# Side-chain changes in a minibinder against a Microbacteriaceae acetyltransferase

The surface covered by this 76-residue minibinder ran from an exposed β-strand, across the adjoining sheet, to nearby helices and loops. It belonged to an N-acetyltransferase domain-containing protein from Microbacteriaceae. All structures and binding effects described here were computed, and none was measured.

Target sequence: MLSAAGDLPSGTSDWYRSAKPPHLDLVAWNDGAIEGVVTGTFGFDYRDNPSFDSLELPTGPHAFLTRIYVTPTARRRGVGLDLLEAFADEALARRCAYVAGVVDQSSRHEEREKFFTNTGFVISDDHMIGARATEIIERITQLRR

Starting binder: SSGIAKIIIFDIDDEEFQQKIVKSLKKRYGPKLEDIVKKAKEYYSKGDFYTENSPIAEVLIVLSLMGDKFLDLLKQ

Predicted complex (target, then binder):
């Protein structure tokens, strides 16, 4: 349970594995390099969270996409699509037909929003996102055509 | 686009994969790795995961996923 408090800040976000809900962390590896990461959780139902009211979520359980990130030199080579497809496949394997999430408001959030809309997500004004896992996979297949 | 090796998706909890990460970073960055790690720690301490420096971004991912285990493995 102990974090590296001297070298890493405590309470650091979803990327740092703490006593919070367990995360799945999938890493994209290409020819010796880490090119990206996708992180998320499974099994919760977000219909009770008012932030998601505008998305009209279906009955859970839901997958929650915590973060997807691609390194600068790996961008525009489909790494983000590979990561998202793997996450959507895992969501289906865990019987989570729907993927919810929140778009990070830091720099380049407009680029992230475009990525999500292209892959089948709806984005609310509060930057909540949602999509059916099968729609995500279908949209990725279409984008690779 | 050209001749790109296939991307492989790994679970970070795979300890053999963790060793491959460290070995690859040492090989690819050599003596520069110490400075890259120092800078990645600075980004991590600020909660800032968005850098246009790809070596820093790569190490920042590893720090966020492995924490102290990464630093310990580097010392080996």
């Amino acid at each position: 349970m102990l974090s590296a408090a001297g070298d890493l800040p405590s309470g650091t976000s979803d990327w740092y594995r703490s006593a919070k809900p367990p995360h799945l962390d999938l890493v994209a590896w290409n020819d010796g390099a880490i090119e990206g990461v996708v992180t998320g959780t499974f099994g919760f139902d977000y219909r009770d969270n008012p932030s998601f009211d505008s998305l009209e979520l279906p009955t859970g359980p839901h997958a929650f996409l915590t973060r997807i990130y691609v390194t600068p030199t790996a961008r525009r080579r489909g790494v983000g699509l590979d990561l998202l497809e793997a996450f959507a496949d895992e969501a289906l394997a865990r019987r989570c037909a729907y993927v919810a999430g929140v778009v990070d408001q830091s720099s380049r959030h407009e680029e992230r929003e475009k990525f999500f809309t292209n892959t089948g997500f709806v984005i609310s004004d509060d930057h909540m996102i949602g999509a059916r896992a099968t729609e995500i996979i279908e949209r990725i297949t279409q984008l690779r055509r | 686009s050209s001749g790109i090796a296939k991307i492989i998706i790994f679970d970070i909890d795979d300890e053999e994969f963790q060793q491959k990460i460290v070995k690859s970073l040492k090989k690819r960055y050599g003596p520069k790795l110490e400075d890259i790690v120092k800078k990645a720690k600075e980004y991590y301490s600020k909660g800032d995961f968005y850098t246009e420096n790809s070596p820093i971004a790569e190490v920042l991912i590893v720090l966020s996923l492995m924490g102290d285990k990464f630093l310990d493995l580097l010392k080996q």

In the starting model, the binder's strand paired with target V27 and W29 through backbone hydrogen bonds. Its first helix lay against target W29 and G32, and its third helix crossed target I34, G36, V37 and Y69. Each mutant was compared with the parent sequence, meaning the best design up to that point. Changes always refer to binder residues.

## I8W+K41N+E58I

The I8W+K41N+E58I mutant came out far behind in the prediction. In the parent sequence, strand residue I8 had paired with target W29, and E58 in the third helix had hydrogen-bonded to the backbone of target I34. K41, in the second helix, had no consistent contact. The mutant could not be placed on the target with confidence, so its contacts offered no way to apportion blame.

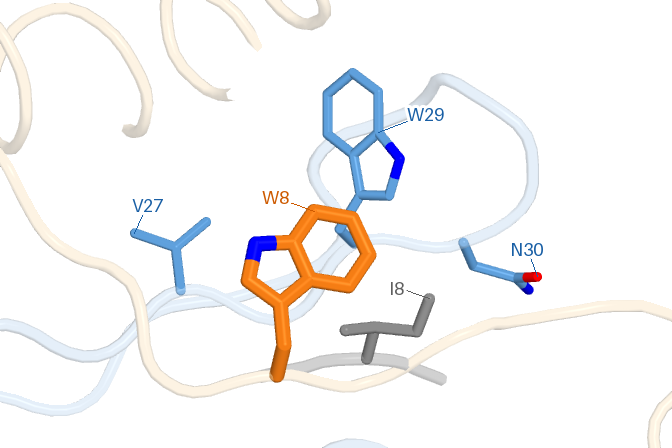
I8W laid onto the earlier design's pose near target V27, W29 and N30, with the old side chain gray, the new one orange and target residues blue. Each close-up shows one of several predicted models, with close polar atoms joined by dashes; the text follows the consensus of the predictions, so the two can differ.

## Y44L

With Y44L, the modelled interaction got stronger. Tyrosine at this position in the second helix had rested against target Y16, whereas leucine lay against target T12. A smaller aliphatic side chain may have fitted this edge of the site more easily, although the swap of partners did not establish why. Y44L was carried forward into the parent sequence.

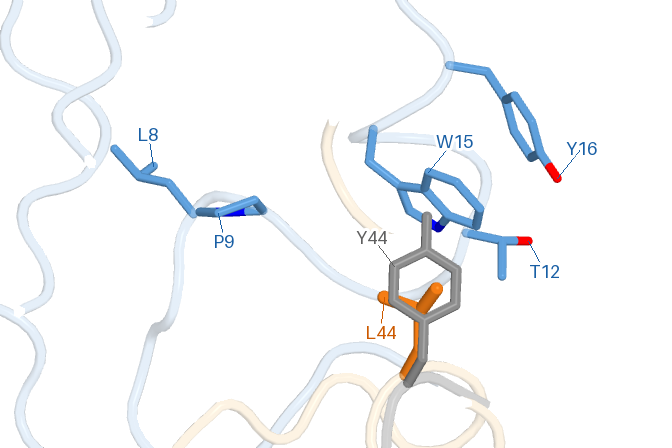
Y44L beside target T12, W15 and Y16.

## I7Y+G47N+E52I

Combining I7Y+G47N+E52I made the modelled interaction much weaker. On the strand, tyrosine kept the contact with target N30 but exchanged target A28 for V79 and D82. Loop residue 47 stayed clear of the target, while E52I removed a salt bridge to target R75 and left only glancing contacts. The binder also shifted. Either the bulkier strand residue or the lost charge pair could have contributed.

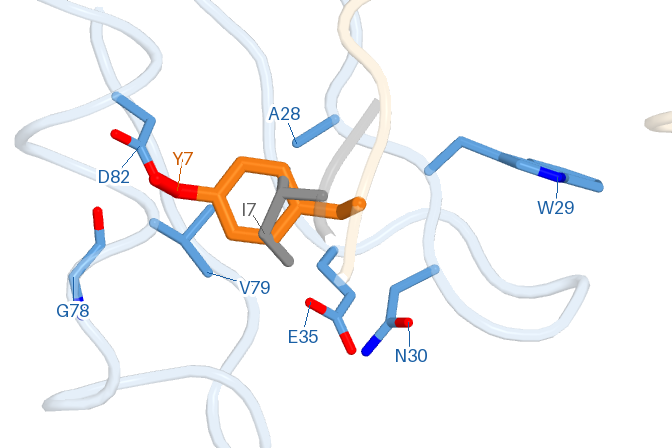
I7Y among target A28, N30, V79 and D82.

## I9V+D13T+I61W

I9V+D13T+I61W fell behind the parent sequence in the prediction. The shorter valine on the strand lost target L26 and A28, and D13T removed a loop salt bridge to target R17. In the third helix, tryptophan retained the isoleucine's partners and also reached target L8, P9, E35 and T71. The binder moved, and the ring's wider reach did not translate into a net gain for this combination.

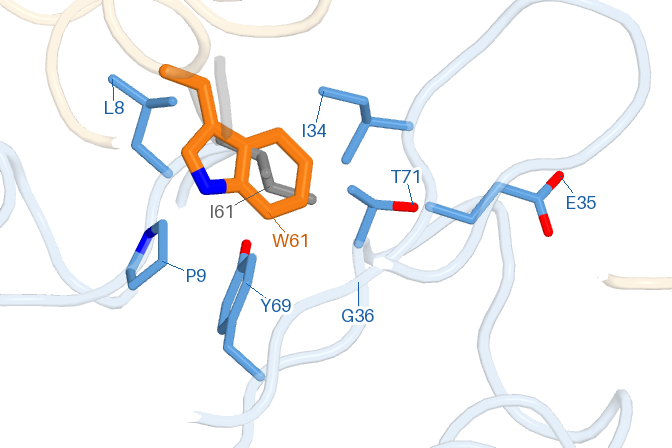
I61W with target L8, P9, I34, G36 and Y69.

## S24N

The modelled interaction became weaker with S24N. Serine in the first helix had hydrogen-bonded to the backbone of target G32. Asparagine preserved that bond and added contact with target W29, so no lost contact explained the result. The larger amide may have been harder to accommodate so close to the target's backbone.

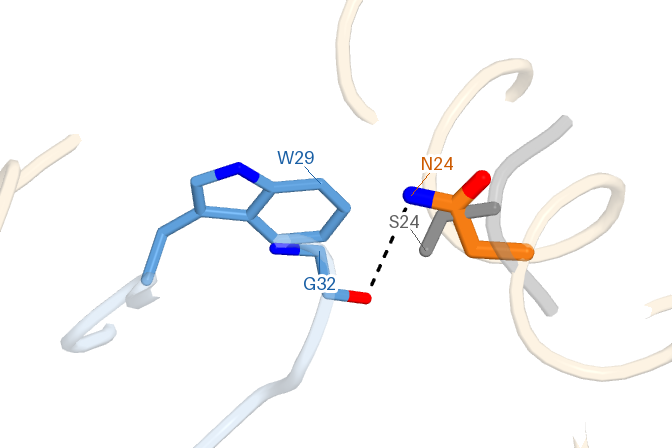
S24N next to target W29 and G32.

## I61L

I61L also came out behind in the prediction. Isoleucine had covered target I34, G36, V37 and Y69, but leucine held only Y69. The binder shifted, and A57, a helical turn away, lost target Y69 and T71. Because the two side chains are isomers, the result suggested that shape mattered here beyond hydrophobicity alone.

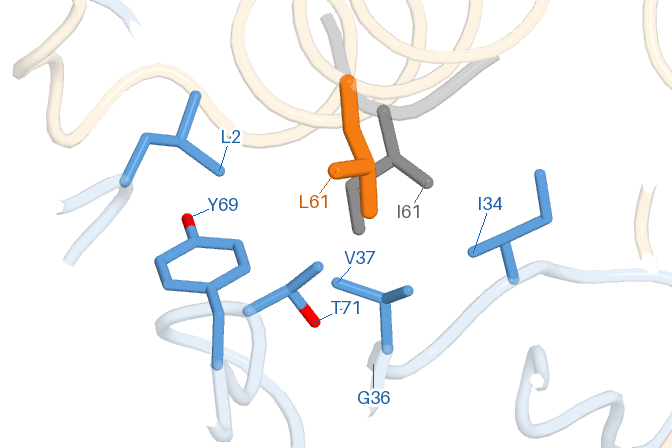
I61L near target I34, G36, V37 and Y69.

## K6R+F49L+T51L

The prediction put K6R+F49L+T51L far behind. Strand residue 6 only brushed target W29 and N30, whether as lysine or arginine. In the loop, F49L gave up slight contacts with target R67 and Y69, and residue 51 remained marginal. Binder Y50, between the two loop changes, lost its hydrogen bond to target D104. An altered loop conformation was possible, but these small differences did not explain so large a drop.

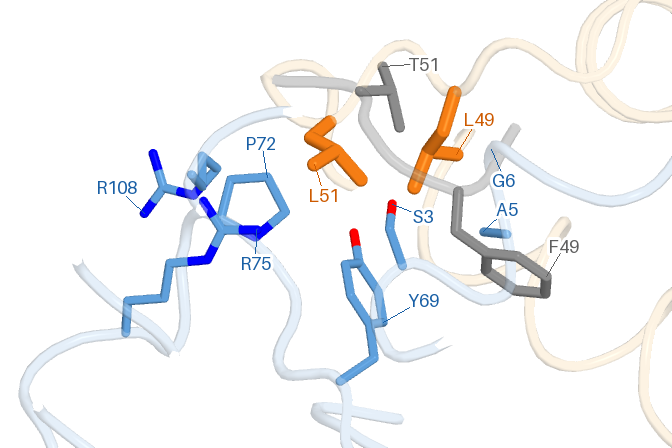
F49L and T51L near target Y69, P72, R75 and R108.

## E58R

Reversing a charge with E58R left the modelled interaction much weaker. Like glutamate, arginine touched target A33 and I34 and bonded to the I34 backbone, and it added a hydrogen bond to target T73. However, binder R28 lost its hold on target G32 and A33, and binder K20 left target W29. The cost may therefore have arisen in the first helix, despite the extra bond at the changed position.

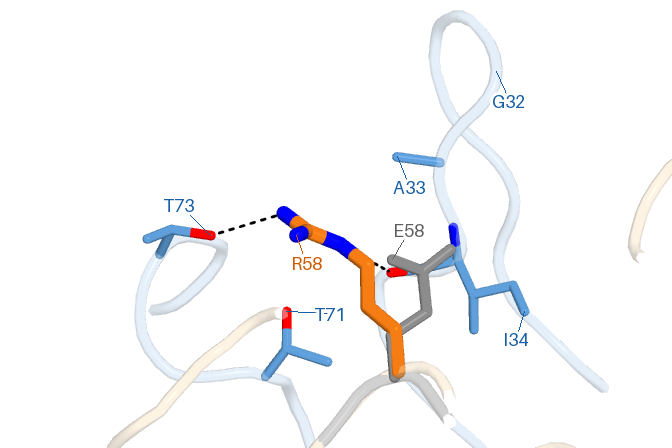
E58R with target A33, I34 and T73.

## E58M

E58M likewise finished far behind in the prediction. Methionine kept the packing against target A33 and I34, but could not replace the hydrogen bond. Binder R28 again lost target A33, and binder I21 lost target W29. Since arginine had kept the bond and also fared badly, a disturbance of neighbouring contacts by long replacements was a more consistent inference than loss of that bond alone.

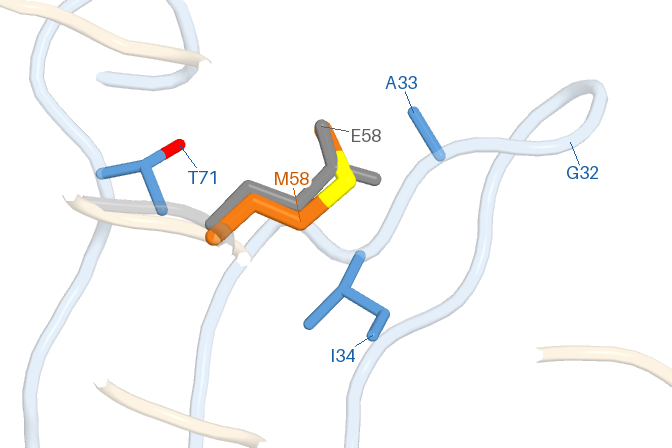
E58M beside target A33 and I34.

## K6Q+E58D+L65P

For K6Q+E58D+L65P, the modelled interaction got much weaker, and no reliable bound arrangement emerged. K6 had been peripheral, while E58 had contacted target A33 and I34 and L65 had lain against target D25 and V37. Aspartate shortened the reach of position 58, and proline, which lacks a backbone NH, could have disrupted the third helix. Neither effect was isolated.

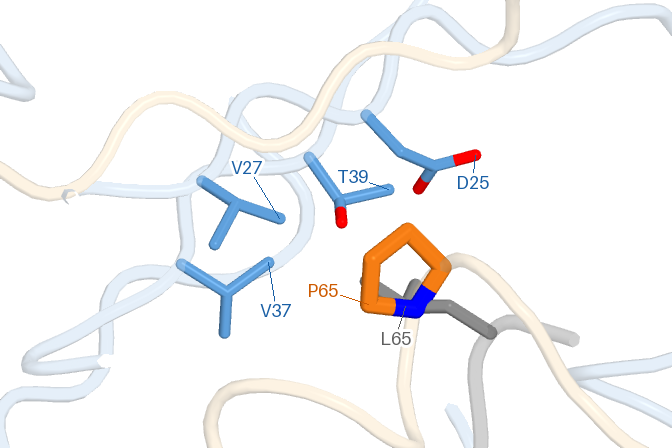
L65P laid onto the earlier design's pose near target D25, V27 and V37.

## D13S+S54I+E58L

The D13S+S54I+E58L mutant trailed by a wide margin in the prediction. Serine gave up the salt bridge to target R17. In the third helix, I54 touched target P72 and T73 without the former hydrogen bond to T73, and L58 touched target I34 and T71 without bonding to the I34 backbone. The binder shifted, and its I9 lost target D82 and A86. The combined loss of polar contacts may have loosened its placement.

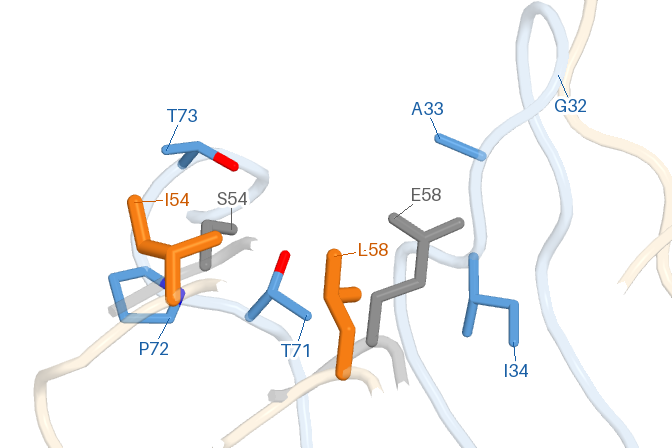
E58L and S54I near target I34, T71, P72 and T73.

## Y50R

Y50R left the modelled interaction essentially unchanged. The loop tyrosine's hydrogen bond to target D104 disappeared, and arginine merely grazed target S107. That bond thus appeared dispensable, making it an unlikely sole cause of the earlier declines in which it was lost. The parent sequence kept Y50.

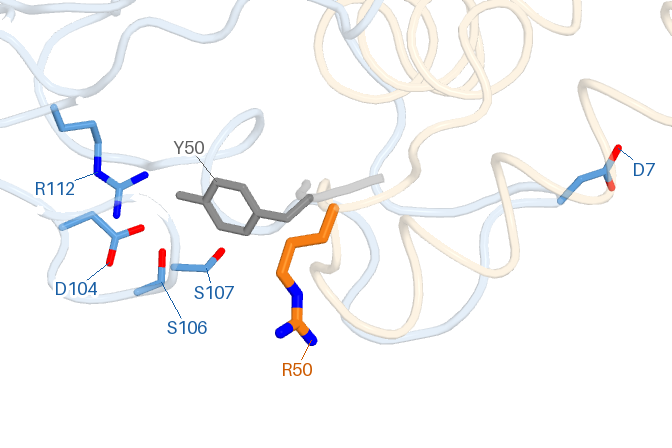
Y50R near target D104, S106, S107 and R112.

## N53D+S54D+V62I

N53D+S54D+V62I came out ahead in the prediction. Loop residue 53 still only skimmed target P72. D54 kept the hydrogen bond to target T73, added another to its backbone and packed against target P72. Aspartate suits the start of a target helix such as this, where backbone NH groups tend to be exposed. Further along the binder's third helix, I62 turned valine's faint contact with target I34 into steady packing.

The binder also moved, and its strand slid by two residues. K6 replaced I8 as the partner of target W29, and I7 took over the hydrophobic patch formed by target L26, A28, L83 and A86. No single change could be credited, and all three joined Y44L in the parent sequence.

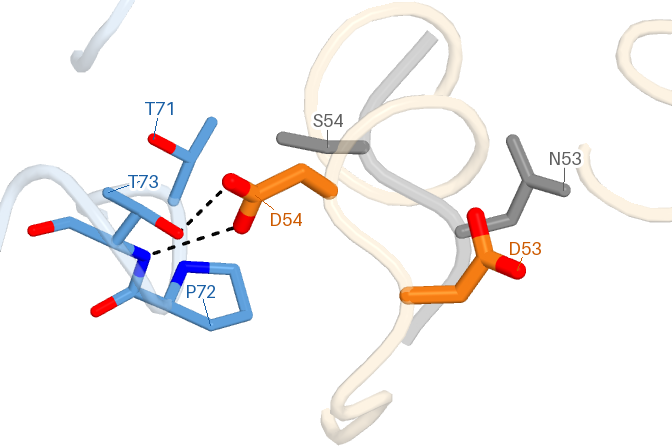
S54D and N53D beside target T71, P72 and T73.

## E52V+E58Q+D68L

E52V+E58Q+D68L weakened the modelled interaction. Valine removed the salt bridge that E52 now made with target R108. Glutamine preserved the contacts of position 58, including the backbone hydrogen bond, while L68 in the fourth helix only brushed target Y16 and R17. The binder shifted and its R28 lost target G32 and A33. The missing salt bridge was a plausible contributor, but was not tested alone.

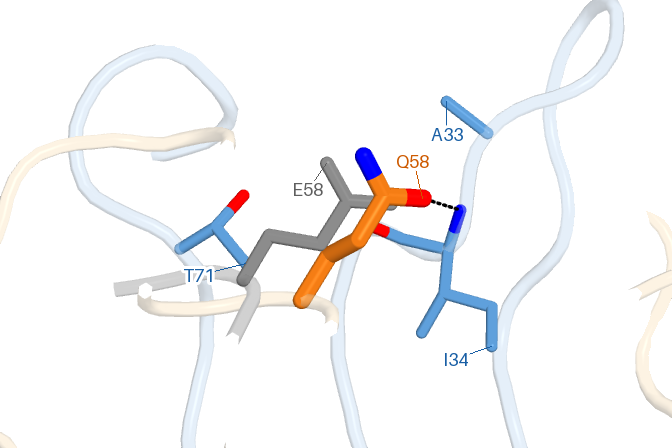
E58Q with target A33, I34 and T71.

## E58V

E58V came out about level in the prediction. Valine made only light contact with target I34 and T71, and the backbone hydrogen bond vanished, as did the contacts of binder R28 with target G32 and A33. New contacts may have compensated, including binder L44 with target W15 and binder D48 with target S106. On this parent sequence, at least, neither the glutamate nor those R28 contacts appeared essential. The change was not kept.

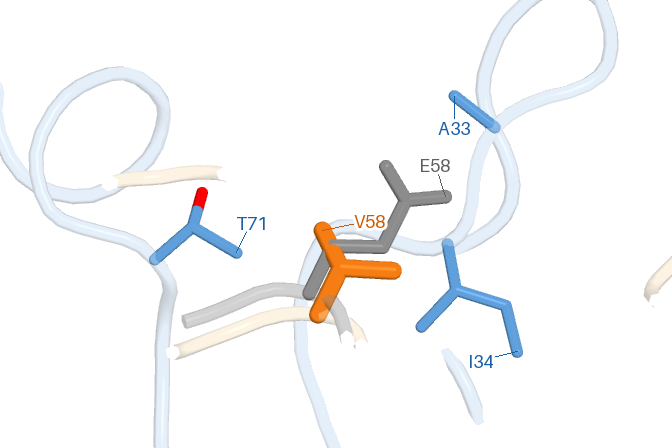
E58V near target A33, I34 and T71.

## I61F

With I61F, the modelled interaction got far weaker. Phenylalanine kept target I34 and V37 and gained Y69, but lost G36. The binder shifted and its strand returned to the earlier register, with I8 opposite target W29. As with leucine and tryptophan, the replacement may have been unable to seat the helix against the sheet as isoleucine did.

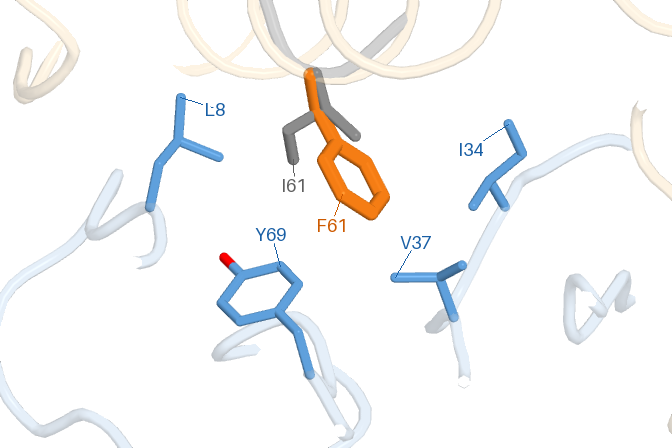
I61F near target I34, V37 and Y69, with the old binder laid onto the new pose.

## I7V+I8L+L44I

The prediction placed I7V+I8L+L44I behind the parent sequence. V7 lost target L26, L83 and A86 and moved toward target N30 and V79, while L8 paired with target W29 instead of V27. I44 touched target W15, where leucine by now had no consistent partner. The strand had again slipped back, possibly because valine filled the hydrophobic patch less well, although the changes were not separated.

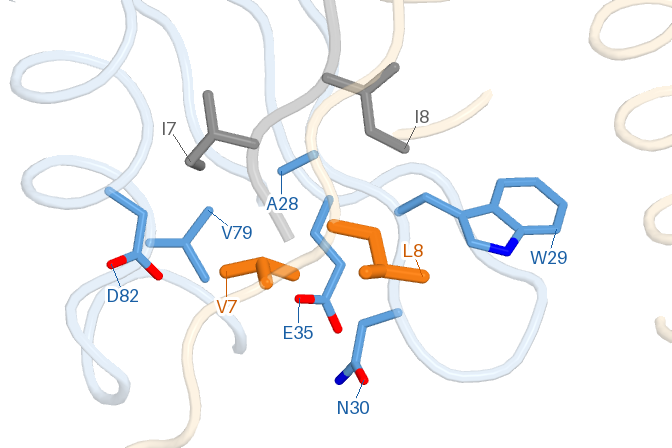
I7V and I8L near target A28, W29, N30, V79 and D82, with the old binder laid onto the new pose.

## The resulting design and what the predictions favored

The best design carried Y44L+N53D+S54D+V62I. It came out far ahead of the starting binder in the prediction, with a confidently modelled interface.

Final binder: SSGIAKIIIFDIDDEEFQQKIVKSLKKRYGPKLEDIVKKAKEYLSKGDFYTEDDPIAEVLIILSLMGDKFLDLLKQ

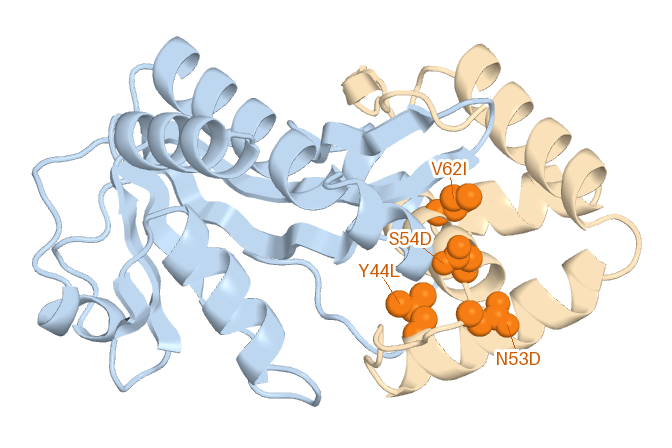
The final complex, with the target pale blue, the binder pale orange and side chains that differ from the start shown as orange spheres.

The predictions favored a binder strand whose residues 6, 8 and 10 paired with target W29, V27 and D25, with isoleucine at position 7 filling the patch beside target L83 and A86. In the first helix, hydrophobic F17 and I21 covered target W29, and the small polar S24 was preferred to asparagine beside target G32. Leucine was preferred to tyrosine at binder position 44, although it made no steady contact in the final model.

In the third helix, the clearest preference was for isoleucine at position 61, over target I34, G36 and V37. Aspartate at 54, bonded to target T73, and isoleucine at 62, against target I34, were favored as part of a group with D53. Binder position 58 accepted glutamate or, in the later design, valine, and position 50 tolerated arginine.

The predictions argued against leucine or aromatic rings at binder position 61, and against arginine or methionine at 58. Less directly, they discouraged proline in the third helix and removal of the E52 salt bridge. Extra contacts at a changed residue were a poor guide on their own, since several mutants that gained them lost contacts elsewhere and came out behind.